# Editing a minibinder against a bacterial DUF4911 domain-containing protein

Target sequence: MIHSPPSTSGNHLECLTRKVFRVDRRDIAYFRFTLESYAGMAMVTTLDPGPALVAVLIAPGCEDTVLEVVEALRQEEGLAIDAEKEIHNINKLL

Starting binder sequence: SARLRLHIKIAFRALMAELKKVAGGTKLYKKLEKLAKKIEKSENVADYVSEDLIKLIKKVYKIASPEDQDLIERHFKRLKRLVKRAQ

The two are predicted to dock like this:
């Protein structure tokens, strides 16, 4: 009979998903506070305040919820938000 | 609804962050902070657009740059719209 203990308690942090959005700079605070109000779901970091690019670091299993919230902000609240099509050189924007 | 009340609080937080950017460290902002604490404890969403709050916002607005005036207006307009939906 072979028994293995659980391997880690930190796997969720290692599996974080990162998405980049272009958000009107005047709406960054509302966008950020909205996503961060869902405890443990996401963190938002401003990558470039000019065009305003923001990165959303998403907890495992939360991607669909984050995308639903973002779409609700766009459709129901009228925020100008575009998902950036895969940024190949994100350091170039910093 | 509970979700709508959450978004009212979020819009209010965004407004207060902008007011702090303009008037942080002043007696005017300390008054705003005290009022905000009372508003956030209130079960009445109309308090988020109370005349007492509006008077203080207008004082900060008068000393704000045009860019900060635009941000204050944008955040307050959103707050008003959300409160109206919740009533």
């Amino acid at each position: 009979m072979i028994h293995s203990p659980p391997s880690t308690s930190g796997n969720h942090l290692e599996c974080l998903t990162r998405k980049v959005f272009r958000v009107d700079r005047r709406d960054i605070a509302y966008f950020r506070f909205t996503l961060e109000s869902y405890a443990g779901m996401a963190m938002v970091t401003t990558l470039d305040p000019g065009p305003a690019l923001v990165a959303v670091l998403i907890a495992p299993g939360c991607e669909d919820t984050v995308l639903e919230v973002v779409e609700a902000l766009r459709q129901e609240e009228g925020l100008a938000i575009d998902a950036e099509k895969e940024i190949h050189n994100i350091n170039k924007l910093l | 609804s509970a979700r709508l009340r959450l978004h009212i609080k979020i819009a209010f937080r965004a407004l207060m962050a902008e007011l702090k950017k303009v008037a942080g460290g002043t007696k005017l902002y300390k008054k705003l902070e005290k009022l905000a604490k009372k508003i956030e404890k209130s079960e009445n969403v109309a308090d988020y657009v109370s005349e007492d709050l509006i008077k203080l916002i207008k004082k900060v607005y008068k000393i704000a740059s045009p860019e900060d005036q635009d941000l204050i207006e944008r955040h307050f307009k959103r707050l008003k719209r959300l409160v109206k939906r919740a009533q």

All structures and outcomes here were computed rather than measured, so each verdict on binding is a prediction from scoring a modeled interface.

## Trial 1: R74H

R74H was superior to the starting design by the score. On binder helix 5, Arg74 had formed a salt bridge with target Asp27, but it had also pressed its positive charge close to target Arg26. His74 still packed against Arg26 and made a hydrogen bond to Asp27. A mostly neutral histidine probably relieved the repulsion while preserving a polar link. This variant became the current lead.

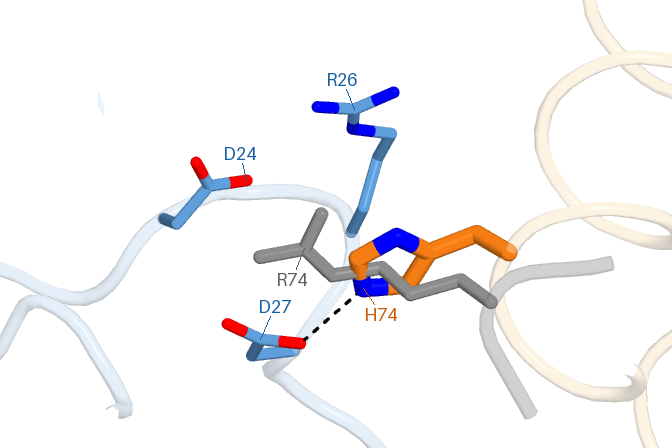
R74H near target Asp24, Arg26 and Asp27, with the old side chain in gray, the new one in orange and target residues in blue. The close-ups each come from a single predicted structure, whose polar contacts are dashed; only those that persist from model to model count as bonds in the text.

## Trial 2: L82K

By the score, L82K was inferior to the current lead and was dropped. Leu82, on binder helix 5, had only grazed target Tyr30 and Glu77, whereas Lys82 lay against Tyr30 and formed a salt bridge with Glu77. These apparently favorable contacts did not explain the loss.

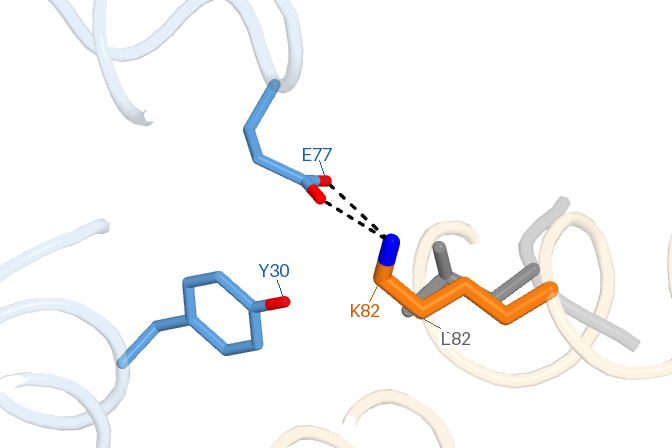
L82K beside target Tyr30 and Glu77.

## Trial 3: A17E

A17E scored about level with the current lead and was not kept. Ala17, on binder helix 1, had no consistent target contact in that model, while Glu17 reached target Phe33. The carbon stem of glutamate can rest on an aromatic ring, but its charge finds no partner there, which may be why the contact added little.

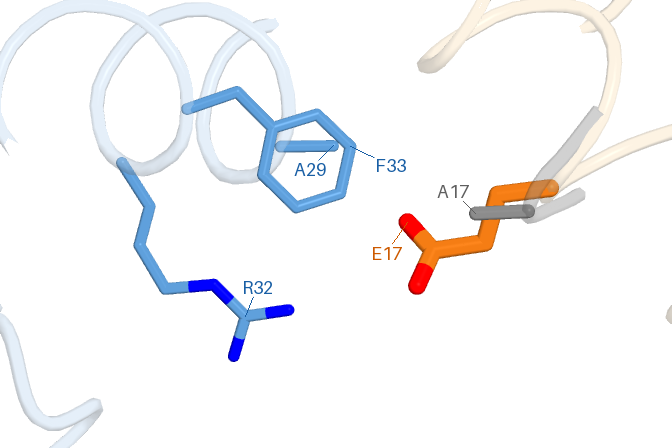
A17E with target Ala29, Arg32 and Phe33.

## Trial 4: A14L, L71D and H74V

Together, A14L, L71D and H74V were far inferior by the score and were discarded. On binder helix 1, Ala14 had touched target Phe33, and Leu14 reached Ala29 and Tyr30 as well. Around it, binder His7 and Ala11 lost their contacts with Tyr30, and binder Arg13 lost Phe33, although helix 1 gained contacts with target Thr34, Ser37 and Tyr38.

On helix 5, Asp71 gave up leucine's packing against target Arg26. Val74 merely brushed Arg26 and could not supply the hydrogen bond to target Asp27. Extra bulk may have reseated one helix as the other lost its hold, but no edit could be blamed individually.

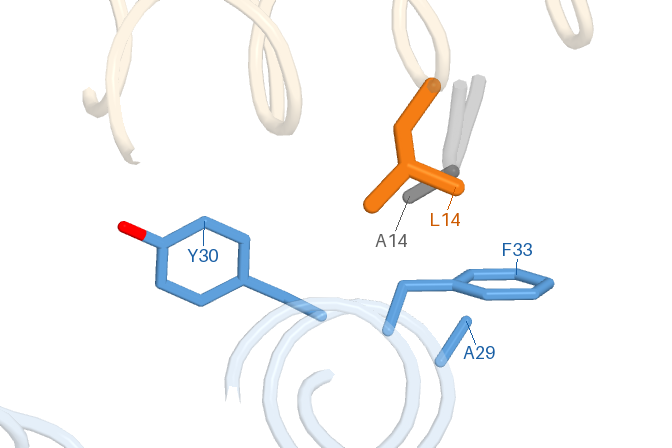
A14L among target Ala29, Tyr30 and Phe33.

## Trial 5: I10L, R13K and D70E

I10L, R13K and D70E left the score essentially unchanged, so the current lead stood. On binder helix 1, Leu10 kept isoleucine's contacts with target Tyr30, Phe33 and Thr34 and added Ser37, while Lys13 replaced arginine against Phe33. On helix 5, Glu70 paired with target Arg25 and Arg26, where aspartate had paired only with Arg26, but binder Glu67 lost its bridge to Arg25. Each edit preserved the side chain's character, and the set seemed to redistribute similar interactions.

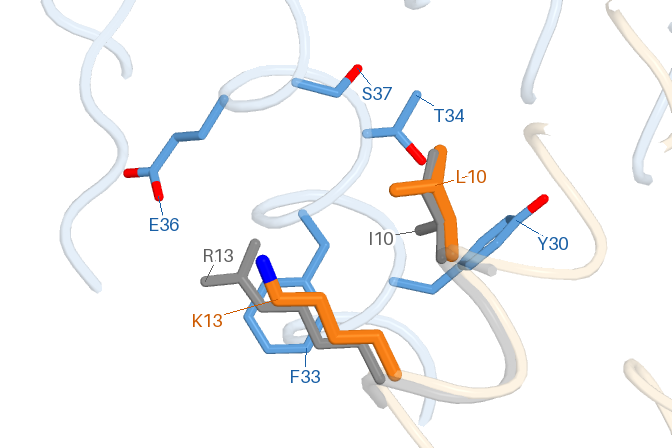
I10L and R13K with target Tyr30, Phe33, Thr34, Glu36 and Ser37.

## Trial 6: H7Q

The score rated H7Q superior, and the edit joined R74H in the current lead. His7, on binder helix 1, had made a hydrogen bond to target Tyr30. Gln7 bonded to target Glu77 instead. Glutamine carries an amide donor on a flexible arm, and a charged carboxylate plausibly offered a better partner than the tyrosine had.

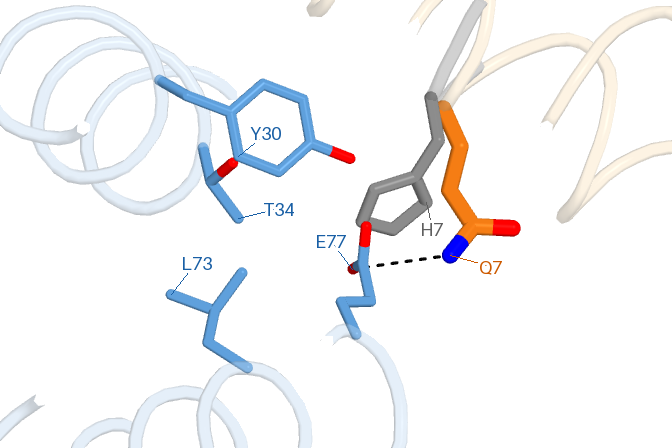
H7Q with target Tyr30, Thr34, Leu73 and Glu77.

## Trial 7: L71I, R78N and L82V

The combination of L71I, R78N and L82V proved far inferior by the score and was set aside. All three sat on binder helix 5. Ile71 only skimmed target Arg26, against which leucine had packed. Asn78 lost arginine's salt bridge to target Asp27 and its contact with target Tyr30, and Val82 lost leucine's faint touch on that ring. The binder also shifted, and its Ala14 left target Phe33. Reduced reach at several points probably loosened the helix, though the individual effects were not separated.

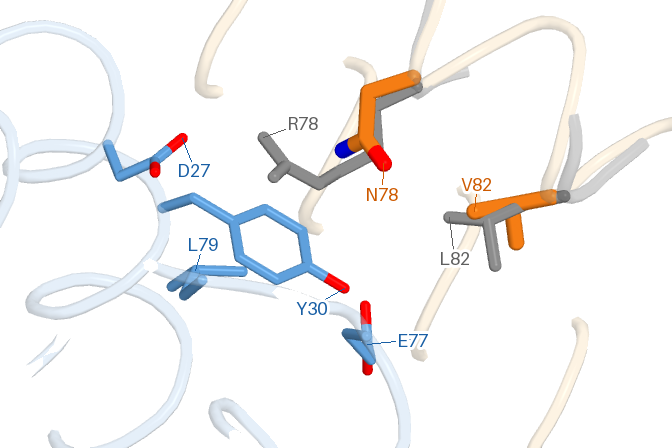
R78N and L82V with target Asp27, Tyr30, Glu77 and Leu79.

## Trial 8: A17E

Tried again in the presence of Gln7, A17E roughly tied with the current lead and was not adopted. This time binder Ala17 already touched target Phe33, as did Glu17, so the longer side chain gained no new partner.

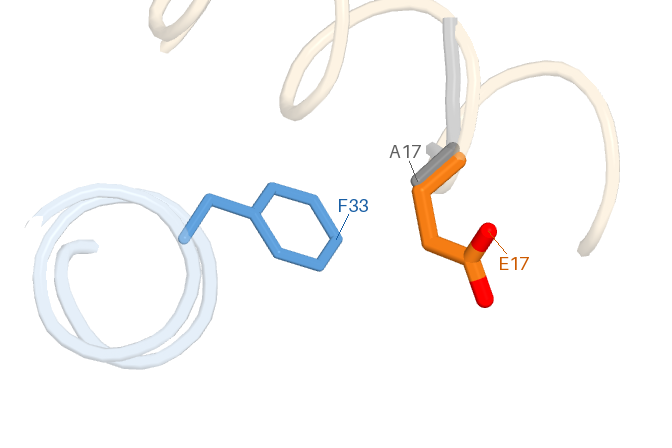
A17E beside target Phe33.

## Trial 9: R13A

R13A came out inferior by the score, and arginine stayed. Both residues at this site on binder helix 1 contacted target Phe33, and binder His74 even gained packing against target Asp27. The likely difference was coverage: a methyl group buries much less of an aromatic ring than a long side chain does. That reading also fitted the tolerance of Lys13 within trial 5.

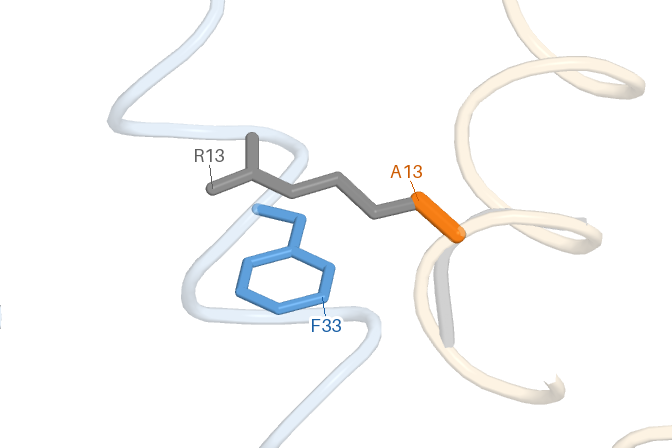
R13A beside target Phe33.

## Trial 10: E51D, H75N and L82K

With E51D, H75N and L82K, the design was superior by the score, and all three edits entered the current lead. Position 51, on binder helix 4, made no lasting target contact before or after. On helix 5, His75 had only grazed target Arg26 and Ala29, whereas Asn75 made a hydrogen bond to the Arg26 backbone. Lys82 replaced a faint touch on target Tyr30 with packing and added a salt bridge to target Glu77. Meanwhile, binder Ala14 traded target Phe33 for Tyr30.

L82K alone had made the same contacts in trial 2 and had been inferior. The new backbone bond, or the earlier arrival of Gln7, may have made the difference, but the gain could be credited only to the set.

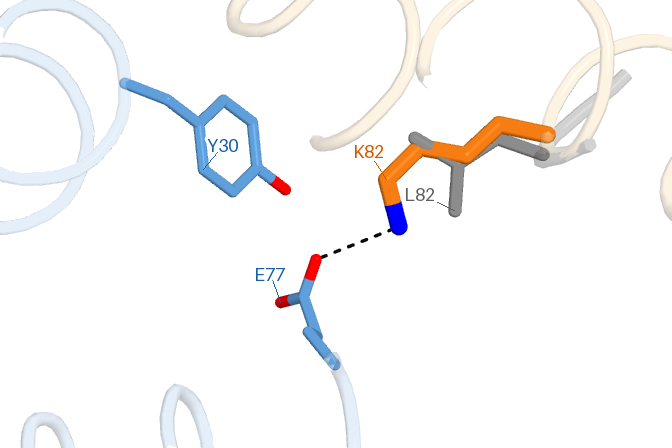
L82K with target Tyr30 and Glu77.

## Trial 11: A14L, E18R and L71I

A14L, E18R and L71I gave a design that the score judged far inferior, and none was retained. On binder helix 1, Leu14 contacted target Ala29 and Tyr30 as alanine had, and Arg18 lost glutamate's slight touch on Ala29. On helix 5, Ile71 kept only a glancing contact with target Arg26, where leucine had covered Arg25 and Arg26.

Binder Ile10, Ala11 and Arg13 also came away from target Thr34, Tyr30 and Phe33, respectively. The last two losses had accompanied Leu14 in trial 4 too, suggesting that it wedged the helices apart.

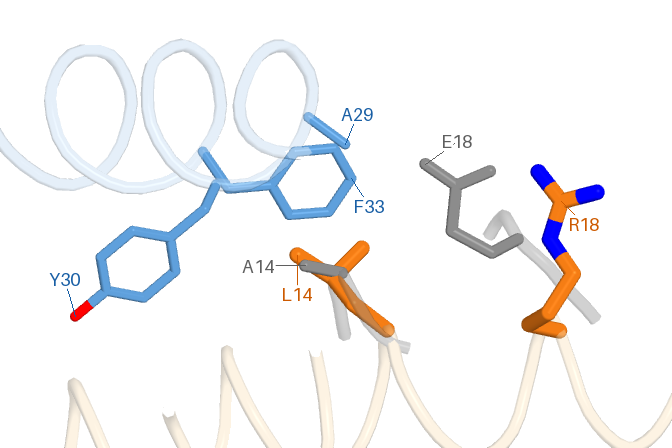
A14L and E18R with target Ala29, Tyr30 and Phe33.

## Trial 12: R85E

R85E made no appreciable difference to the score and was not carried forward. Near the end of binder helix 5, neither Arg85 in the current lead nor its replacement held a stable target contact, which probably explained why a charge reversal was tolerated. A salt bridge appeared between binder Arg3 and target Glu76 without evident benefit.

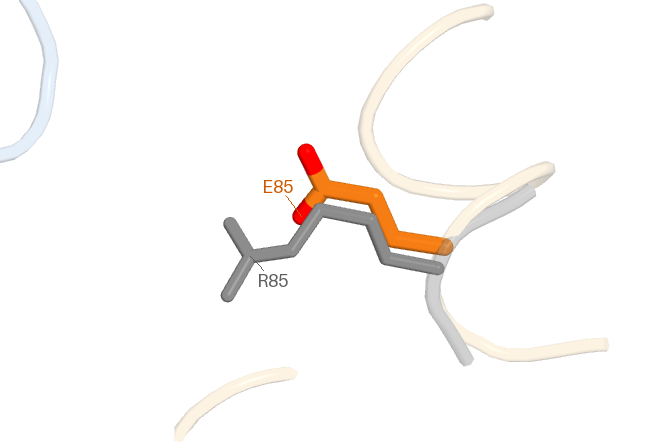
R85E, with no target residue near enough to be drawn.

## Trial 13: R3Y, A14G and A17L

By the score, R3Y, A14G and A17L were far inferior as a group, leaving the current lead in place. All lay on binder helix 1. Tyr3 lost arginine's marginal contact with target Glu76, and Leu17 touched target Phe33 as alanine had. Gly14 gave up packing against target Ala29 and Tyr30 and only brushed Ala29 and Phe33. New contacts from binder Glu67 to target Arg25 and binder Lys82 to Tyr30 did not compensate. Glycine removes a packing methyl and tends to destabilize helices, making it a plausible but unisolated cause.

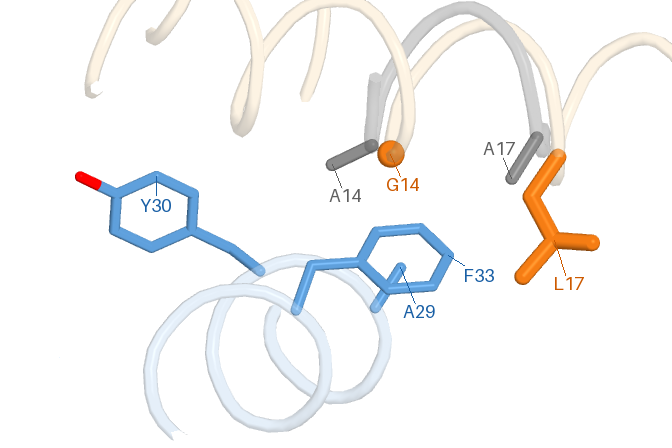
A14G and A17L with target Ala29, Tyr30 and Phe33.

## Trial 14: R78G

R78G was about on a par with the current lead, which kept its arginine. Gly78, on binder helix 5, lost both the salt bridge to target Asp27 and the packing against target Tyr30. Elsewhere, binder Arg3, Gln7 and His74 gained contacts with target Glu76, Glu77 and Asp27, respectively. Either these offset the loss, or Arg78 contributed less than its contacts suggested.

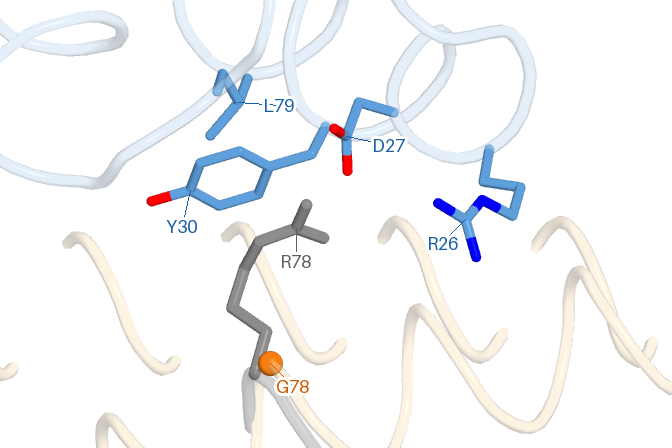
R78G with target Arg26, Asp27, Tyr30 and Leu79.

## Trial 15: A17E

On the current lead from trial 10, A17E scarcely moved the score and was left out. Alanine and glutamate both rested against target Phe33, and the bridge from binder Arg3 to target Glu76 reappeared. Binder position 17 had now accepted glutamate in three backgrounds, suggesting room for its charged end in solvent.

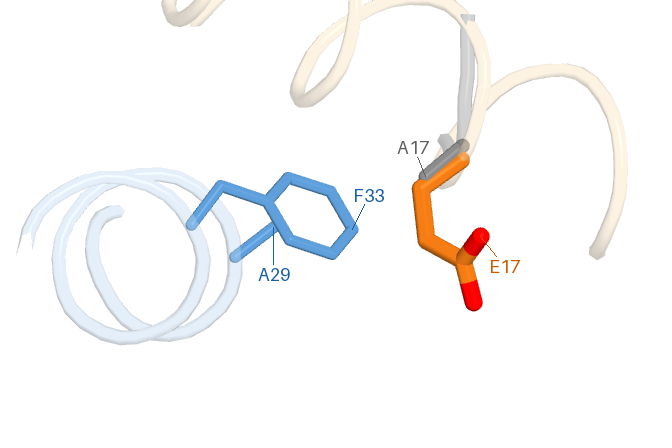
A17E with target Ala29 and Phe33.

## Trial 16: I57V

The score was practically the same with I57V, and the current lead remained. Neither residue at this position on binder helix 4 engaged the target, so removing one methyl group presumably left the interface undisturbed.

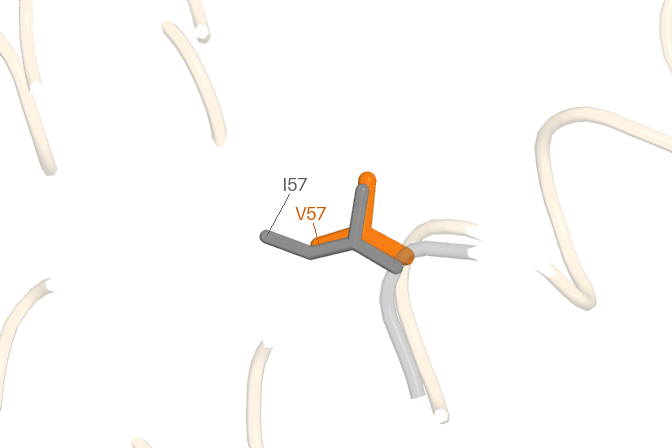
I57V, with no target residue within drawing distance.

## Trial 17: A14Q, H74D and R78M

A14Q, H74D and R78M were jointly far inferior by the score and were rejected. The variant could not be placed reliably on the target, so its contacts were unknown. Previously, binder Ala14 had fitted against target Ala29 and Tyr30, His74 had engaged target Arg26 and Asp27, and Arg78 had reached Asp27 and Tyr30. Glutamine may have crowded the first site, while aspartate may have repelled Asp27 just as methionine removed a nearby positive charge.

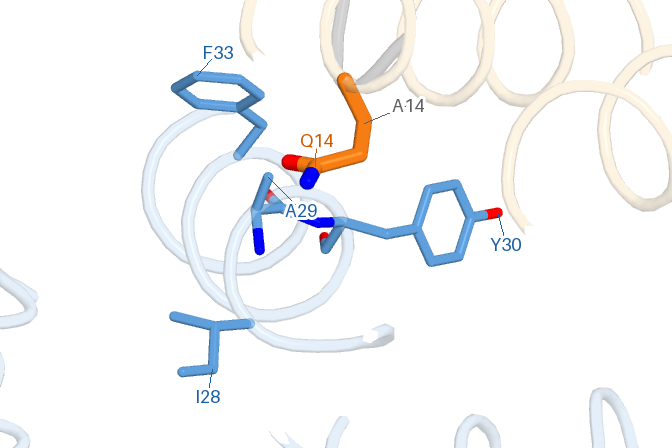
A14Q, with the variant laid onto the earlier design's pose, near target Ile28, Ala29, Tyr30 and Phe33.

## The final design

The best design overall came from trial 10 and carried H7Q, E51D, R74H, H75N and L82K. It was far superior to the start by the score, and its interface was predicted with confidence.

Final binder sequence: SARLRLQIKIAFRALMAELKKVAGGTKLYKKLEKLAKKIEKSENVADYVSDDLIKLIKKVYKIASPEDQDLIEHNFKRLKRKVKRAQ

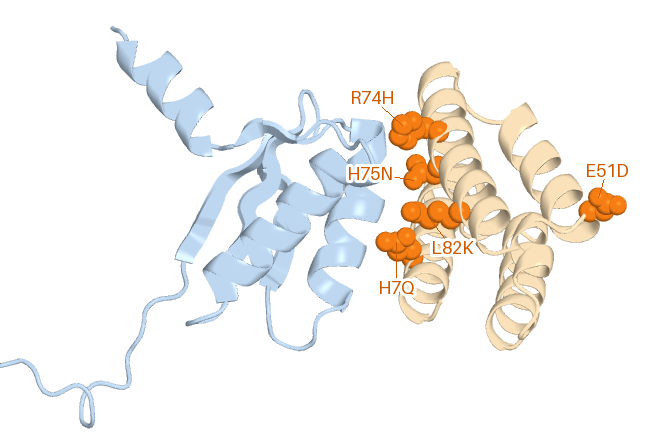
The whole final complex, with the target in pale blue, the binder in pale orange and side chains that differ from the start as orange spheres.

## What this target wants from a binder

On binder helix 1, the predictions favored close nonpolar packing around target Tyr30 and Phe33: an aliphatic residue at position 10, alanines at 11 and 14, and a long side chain at 13. Glutamine at 7 supplied a hydrogen bond to target Glu77.

On binder helix 5, they favored a surface matched to target Arg25, Arg26 and Asp27. This meant acidic residues at 67 and 70, leucine at 71 against the arginine stems, and histidine in preference to arginine at 74. Binder Asn75 and Lys82 were favored only within a combination. Ala11 and Glu67 were never varied, so their support came from modeled contacts alone.

The predictions disfavored trimming binder position 13 to alanine. Every variant that replaced binder Ala14 or Leu71 was far inferior, although each carried other edits too, so preserving both was the safer course. Binder positions 17, 57, 78 and 85 tolerated the single edits tried, with no gain in predicted binding.